Scientist: The target is a ribbon-helix-helix antitoxin protein from Prevotellaceae, or possibly one domain of it.

Target sequence: MSIEEYRKQILSSLLAKTNSKGEPRFDESFAKELLDQLSDEELEDGILFNTPEDVAETLSEIGTL

Starting binder: MDDYDDYDDDDDDDDDDIVIRIFLEFSRFILDHAERKGLSDDELVSYIRWVLKVIMKRHGPPPSDEEIEEVVDEIVKIVKERRQ

Predicted complex (target, then binder):
Amino acid sequence: MSIEEYRKQILSSLLAKTNSKGEPRFDESFAKELLDQLSDEELEDGILFNTPEDVAETLSEIGTL
Amino acid sequence: MDDYDDYDDDDDDDDDDIVIRIFLEFSRFILDHAERKGLSDDELVSYIRWVLKVIMKRHGPPPSDEEIEEVVDEIVKIVKERRQ
């Protein structure tokens, strides 16, 4: 899987996350900002053990501060 | 008499408190993730190292690999004690 495809899947997972009302937790602009905090090298370091959903969960927890 | 109001209380000299706060904020997530995924010790080390790169970037200059490994060792000790 290429890094570009990996980023697309991570973004998709972020956009699929919802709050308790069932609304998207992140808009696309904010989700892209969260994802942009990770370099290609950082993503490559984790690609062997993190699914795109794992990365999205991690960004949801740490990326809002 | 000196004016001492231009001297700030600077907590940067107490880096241990900042590290402990980071552990408390994110260690529960890290531990829950590791248990939910059933990570082996090697997988746990890899995950913690990765998460720390992301977290520490937000709190200052990017840490060196050696700094990351030192923090990873501390978190792994805490995780192993919690699993007992």
């Amino acid at each position: 899987m290429s890094i570009e495809e990996y980023r697309k899947q991570i973004l998709s997972s972020l956009l699929a996350k919802t709050n308790s009302k069932g609304e998207p937790r992140f808009d696309e602009s904010f989700a892209k900002e969260l994802l942009d905090q990770l370099s290609d090298e950082e993503l490559e370091d984790g690609i062997l053990f993190n699914t795109p959903e794992d990365v999205a969960e991690t960004l949801s927890e740490i990326g809002t501060l | 008499m000196d004016d001492y109001d231009d001297y700030d209380d600077d907590d940067d000299d107490d880096d241990d408190d900042i590290v402990i706060r980071i552990f408390l904020e994110f260690s529960r997530f890290i531990l829950d993730h590791a248990e939910r995924k059933g990570l082996s010790d090697d997988e746990l080390v890899s995950y913690i190292r990765w998460v720390l790169k992301v977290i520490m970037k937000r709190h200052g200059p990017p840490p060196s690999d050696e700094e990351i490994e030192e923090v990873v060792d501390e978190i792994v000790k805490i995780v192993k004690e919690r699993r007992q």

Colleague: All the structures and outcomes here are computed, and none is measured.

Scientist: The first trial is F29→R, in the binder's first helix. Is it likely to hurt the interaction?

Colleague: Yes, it is predicted to hurt, so the starting design remains the current lead. F29 lies against the target's E57, T58 and E61, whereas arginine reaches only E61, forming a salt bridge. Binder Y47 also loses its hydrogen bond to target T58. Even among acidic residues, a broad ring seems worth more here than a charge pair.

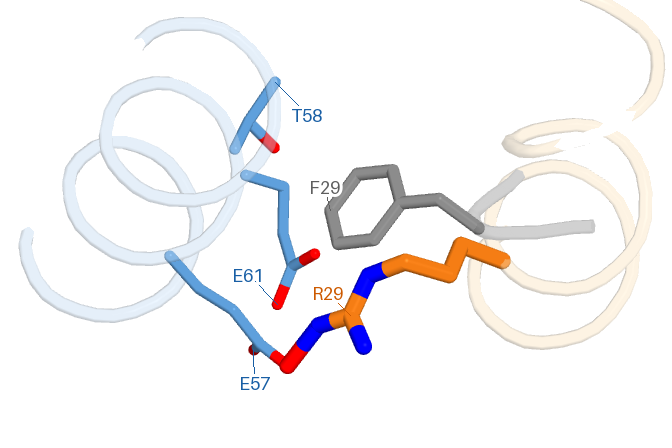
F29→R beside target E57, T58 and E61, with the old side chain gray, the new one orange and target residues blue. These views use one predicted model apiece and draw its polar contacts as dashes; only those that persist from model to model count as bonds in the text.

Scientist: Summarise what K57→S, in the second helix, does to binding.

Colleague: Predicted binding is about the same, and the swap is not kept. Lysine forms a salt bridge with target E42 and a hydrogen bond to the backbone of target Q37, while serine only grazes E42. Those links appear dispensable in this design.

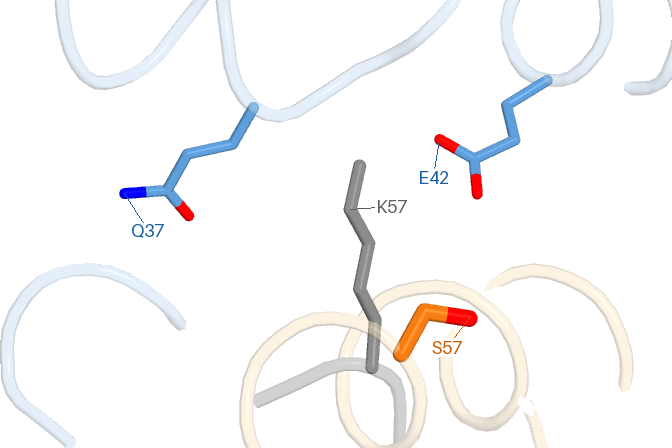
K57→S with target Q37 and E42.

Scientist: Does M56→Q, next door, bind more tightly or more loosely than the current lead?

Colleague: Neither, as modelled, so methionine stays. Neither side chain keeps steady contact with the target, which may be why a polar replacement matters little.

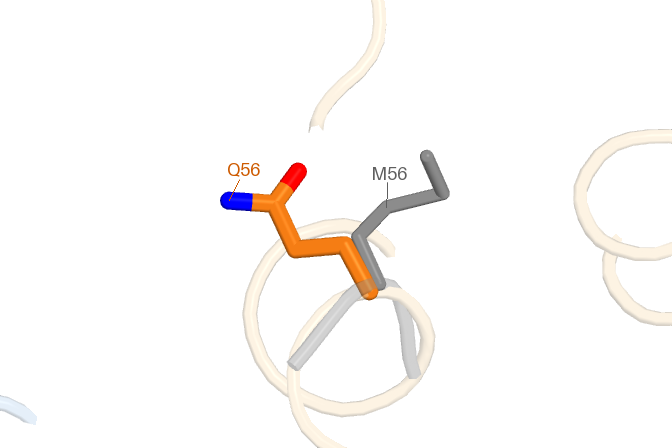
M56→Q, with no target residue close enough to draw.

Scientist: Suppose the current lead acquires D17→R in the first helix and E81→R in the third. Which way does binding move?

Colleague: Upward, the predictions say, and this becomes the current lead. Neither position touches the target steadily, before or after. Elsewhere, binder F29, K37 and V54 gain contact with target I62, D54 and E42, respectively. Both proteins are acidic, so trading negative charges for positive ones may ease repulsion, but neither swap can be credited alone.

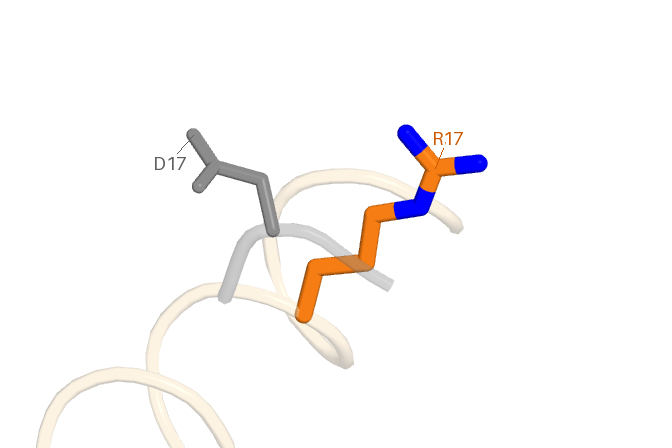
D17→R, with the old binder laid onto the new pose and no target residue close enough to draw.

Scientist: Is pairing K57→Q with R58→K, in the second helix, likely to hurt?

Colleague: Yes, weaker binding is expected, and both are dropped. Glutamine hardly reaches target E42, and the new K58 takes over the links to E42 and the Q37 backbone. That leaves behind the hydrogen bonds R58 makes to the backbone of the target's last residues, G63, T64 and L65. Losing this hold may be the cost, though the swaps come together.

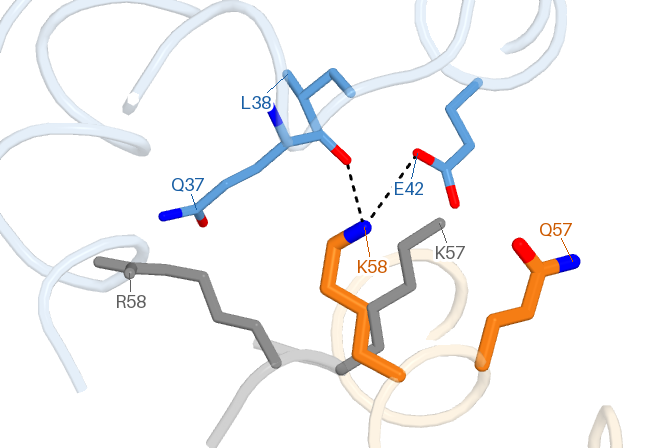
K57→Q and R58→K with target Q37, L38 and E42, the old binder laid onto the new pose.

Scientist: What is the consequence of I22→L, in the first helix?

Colleague: Reduced binding in the prediction, so isoleucine stays. Leucine meets target L65, where isoleucine has no steady contact in this lead. However, binder W50, V54 and I55 lose contact with target F49, E42 and T58, respectively. Its different branching may nudge the second helix out of place.

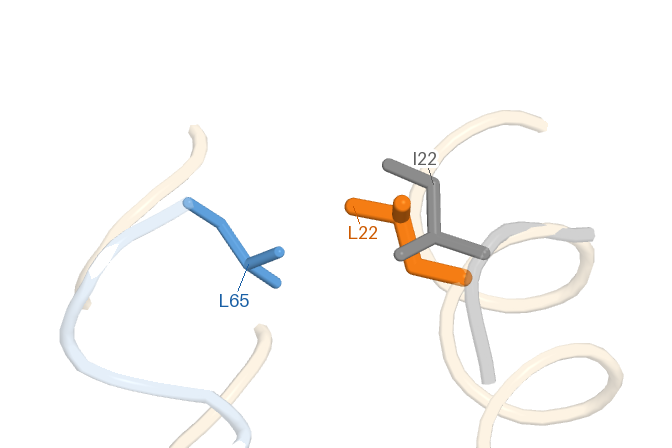
I22→L with target L65.

Scientist: Is F26→I, a turn further along, tighter or looser?

Colleague: It is predicted to be tighter, and becomes the current lead. Phenylalanine touches target I62 and L65, while isoleucine keeps only I62. Binder R58 gains contact with target Q37, but some other contacts go. A smaller hydrophobic side chain may let the helices settle better, although the contacts give no clear reason.

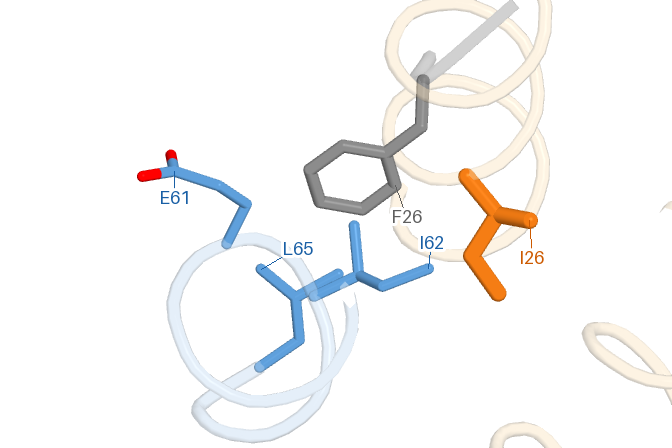
F26→I with target E61, I62 and L65.

Scientist: If that design acquires R36→E, in the first helix, where does binding go?

Colleague: Downward, most likely, so arginine stays. R36 forms a salt bridge with target E57, and glutamate finds no steady partner. It also puts a negative charge near an acidic stretch of the target, which probably adds repulsion.

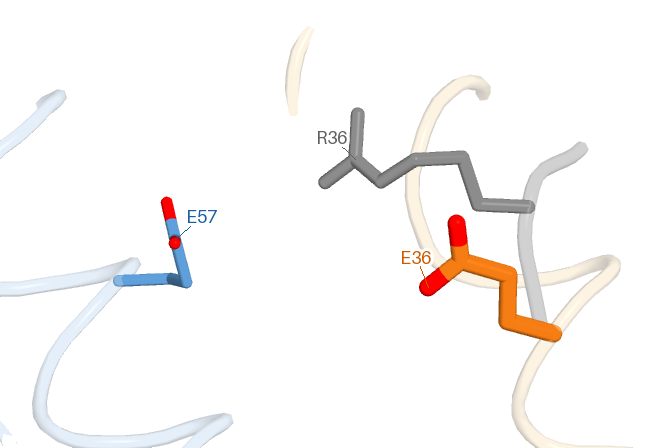
R36→E with target E57.

Scientist: Would Y47→W, in the second helix, hurt the interaction?

Colleague: No, it is predicted to help, and it joins the current lead. Tyrosine touches target F49 and N50 and hydrogen-bonds to T58, whereas tryptophan keeps only F49. Meanwhile, binder K37 gains hydrogen bonds to target N50 and the F49 backbone, and binder H33 gains one to target E61. Binder I26 loses touch with target I62. The benefit may come from how the larger ring repositions its neighbours.

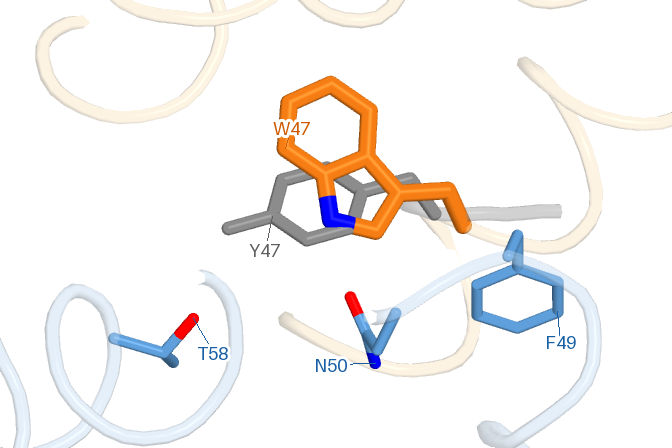
Y47→W with target F49, N50 and T58.

Scientist: Sum up the effect of H33→F, in the first helix.

Colleague: Greatly reduced binding is predicted, and the swap is rejected. Histidine hydrogen-bonds to target E57 and E61. Phenylalanine rests against target D54 and E57 but has no polar groups to offer them, and binder K37 loses its bond to target N50. This acidic patch seems to need a hydrogen-bond donor.

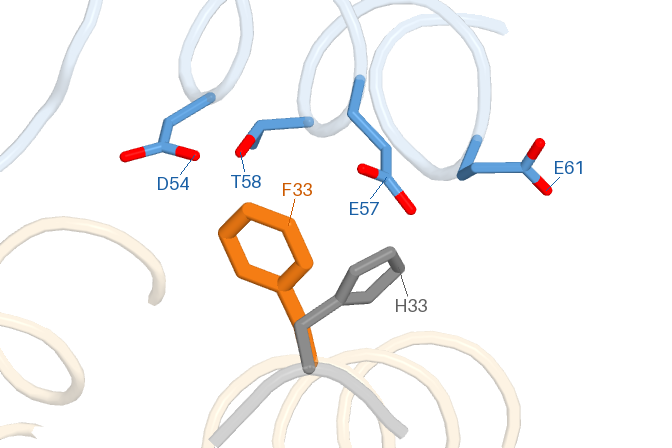
H33→F with target D54, E57, T58 and E61.

Scientist: Does V45→L, in the second helix, tighten or loosen binding?

Colleague: It loosens it greatly in the model, so valine stays. Neither residue has steady target contact, yet binder F29, H33 and K37 lose their links to target I62, E61 and N50, respectively, while other contacts form. The extra bulk may alter how the binder's helices fit together.

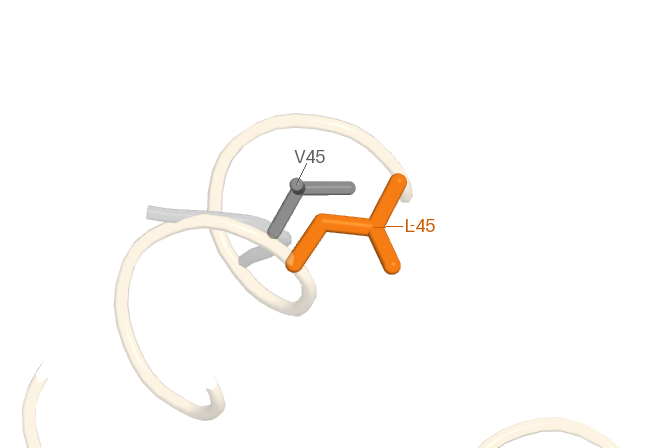
V45→L, with no target residue near enough to show.

Scientist: Say the current lead takes R58→L, late in the second helix. Which way does binding move?

Colleague: Sharply downward, by prediction, so it is not kept. Arginine lies against target Q37 and hydrogen-bonds to the G63 backbone. Leucine touches both but cannot make that bond, and binder W50 loses contact with target L38. Together with the earlier lysine variant, this suggests that arginine's reach and hydrogen bonding both matter.

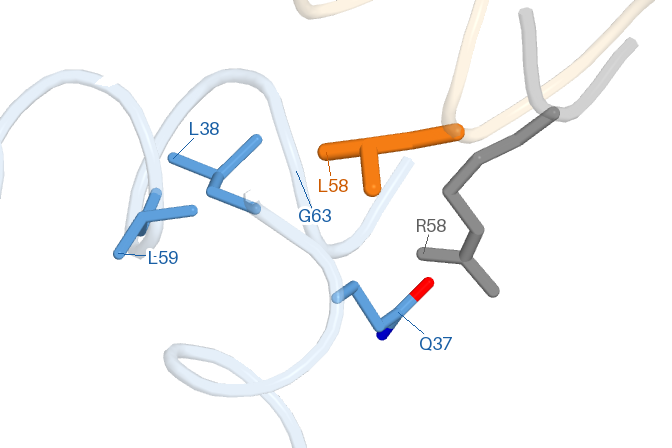
R58→L with target Q37, L38, L59 and G63.

Scientist: Is K53→V, in the same helix, likely to do harm?

Colleague: Yes, predicted binding falls, and lysine stays. Neither residue contacts the target steadily and nothing shifts elsewhere, so the contacts do not explain it. Valine removes a positive charge and is less suited to helices, and either could contribute.

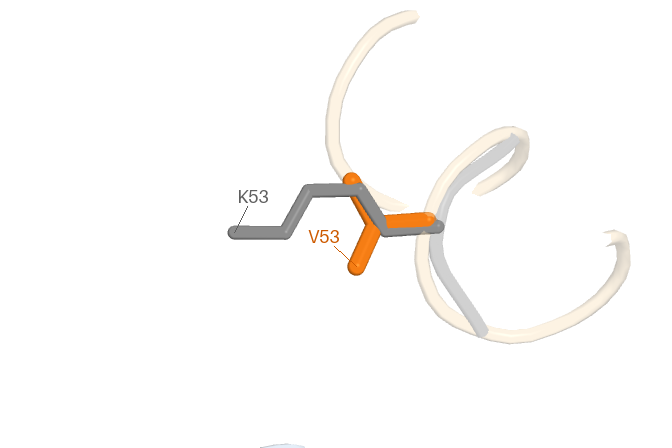
K53→V, with no target residue within drawing range.

Scientist: What follows from K57→R together with D73→Q, in the third helix?

Colleague: Much weaker predicted binding, so neither is carried forward. Arginine keeps the salt bridge to target E42 but loses the bond to the Q37 backbone, and binder W50 loses target L38. Position 73 has no steady contact either way. Serine at 57 gives up that bond without a penalty in an earlier design, so arginine's bulk or D73→Q may be responsible.

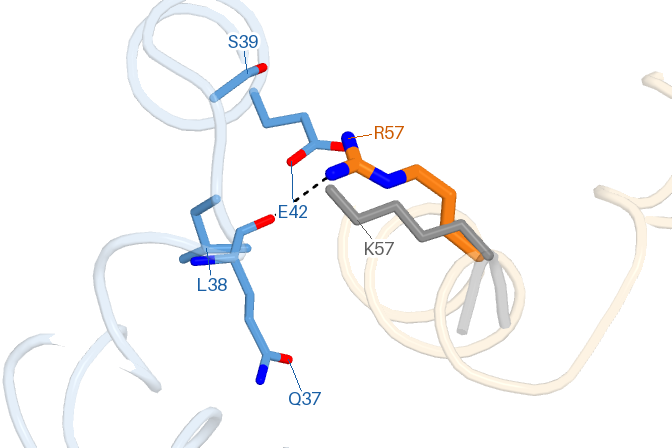
K57→R with target Q37, L38, S39 and E42.

Scientist: Is R58→L combined with D13→E, in the loop before the first helix, tighter or looser than the current lead?

Colleague: Far looser, as computed, and both are dropped. Neither acid at 13 touches the target steadily. Leucine meets target Q37 and L38, but the bond to the G63 backbone is gone, as are binder H59's bond to the L65 backbone and binder R36's salt bridge. R58→L alone fares similarly, so it probably accounts for the loss.

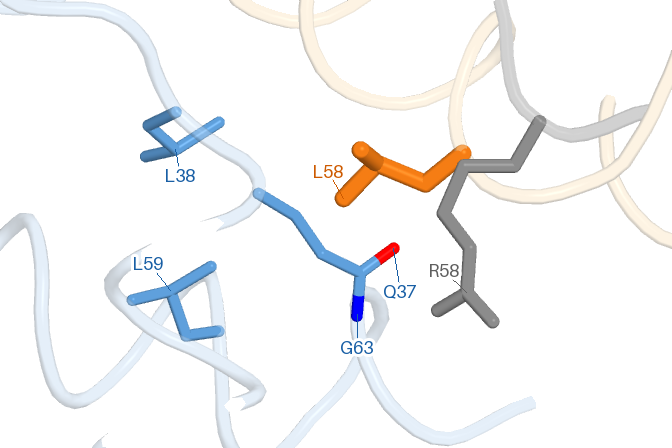
R58→L with target Q37, L38, L59 and G63.

Scientist: With K37→F, in the first helix, where would binding go?

Colleague: Steeply down in the prediction, so lysine stays. K37 forms a salt bridge with target D54 and hydrogen bonds to N50 and the F49 backbone. Phenylalanine merely leans on D54, and binder H33 and R36 lose their links to target E61 and E57. The lysine appears to anchor this polar network.

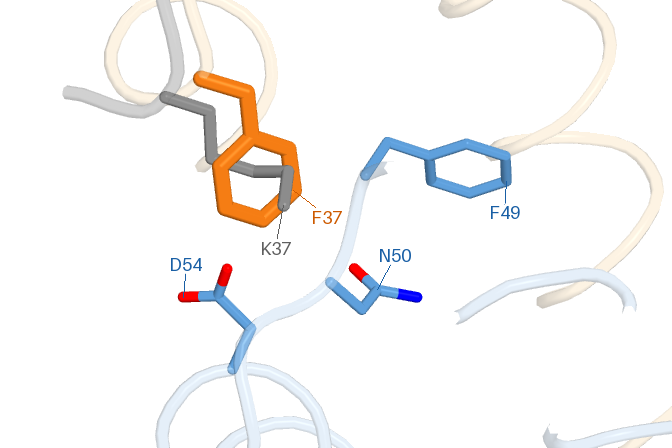
K37→F with target F49, N50 and D54.

Scientist: Is I22→V, in the first helix, likely to hurt?

Colleague: No, predicted binding stays about level, and the current lead is unchanged. Isoleucine now rests against target L65, which valine only brushes. That contact seems to matter little, and valine keeps the branching near the backbone that leucine lacks.

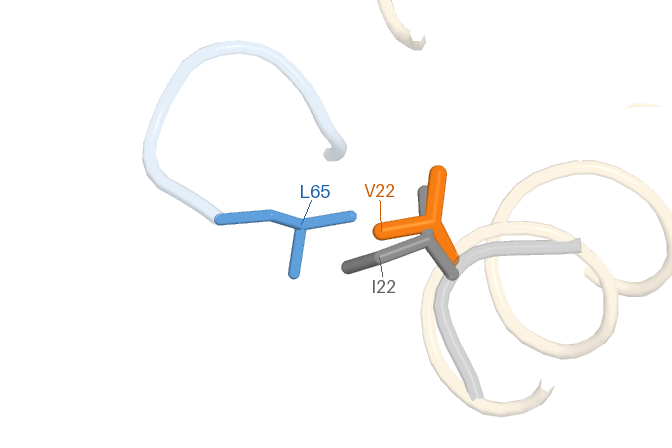
I22→V with target L65.

Scientist: Which design comes out best overall?

Colleague: The one carrying D17→R, E81→R, F26→I and Y47→W. It is predicted to bind far better than the starting design, and its interface is modelled with confidence.

Final binder: MDDYDDYDDDDDDDDDRIVIRIFLEISRFILDHAERKGLSDDELVSWIRWVLKVIMKRHGPPPSDEEIEEVVDEIVKIVKRRRQ

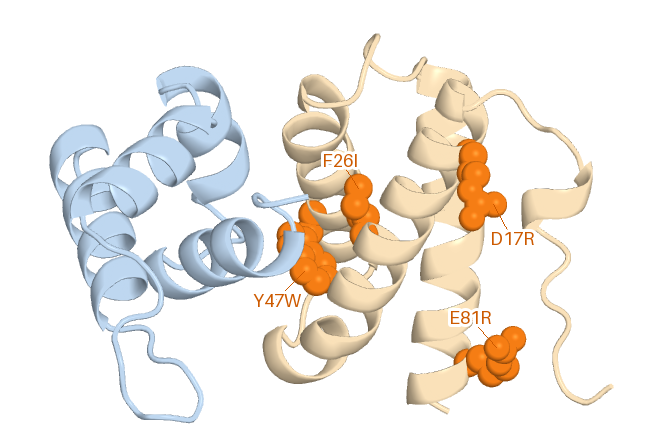
The final complex, with the target pale blue, the binder pale orange and side chains that differ from the start as orange spheres.

Scientist: What does this target want from a binder?

Colleague: The predictions favor hydrophobic contacts flanked by hydrogen-bond donors and positive charges. In the binder's first helix, the F29 ring covers target E57, T58, E61 and I62, and isoleucine is preferred to phenylalanine at 26. Binder H33, R36 and K37 supply polar partners for target N50, D54, E57 and E61.

In the second helix, tryptophan is favored at 47, against target F49. Binder W50, V54 and I55 cover target L38, F49 and I62 between them, though no swap tests those positions. Arginine is favored at 58, where it reaches the backbone at the target's tail, while the salt bridge from 57 looks less essential.

The predictions argue against arginine at 29, an acid at 36, hydrophobic replacements at 33, 37 or 58, and leucine at 22. Away from the interface, they favor keeping V45 and K53 and, judging from one paired swap, making the binder less negative.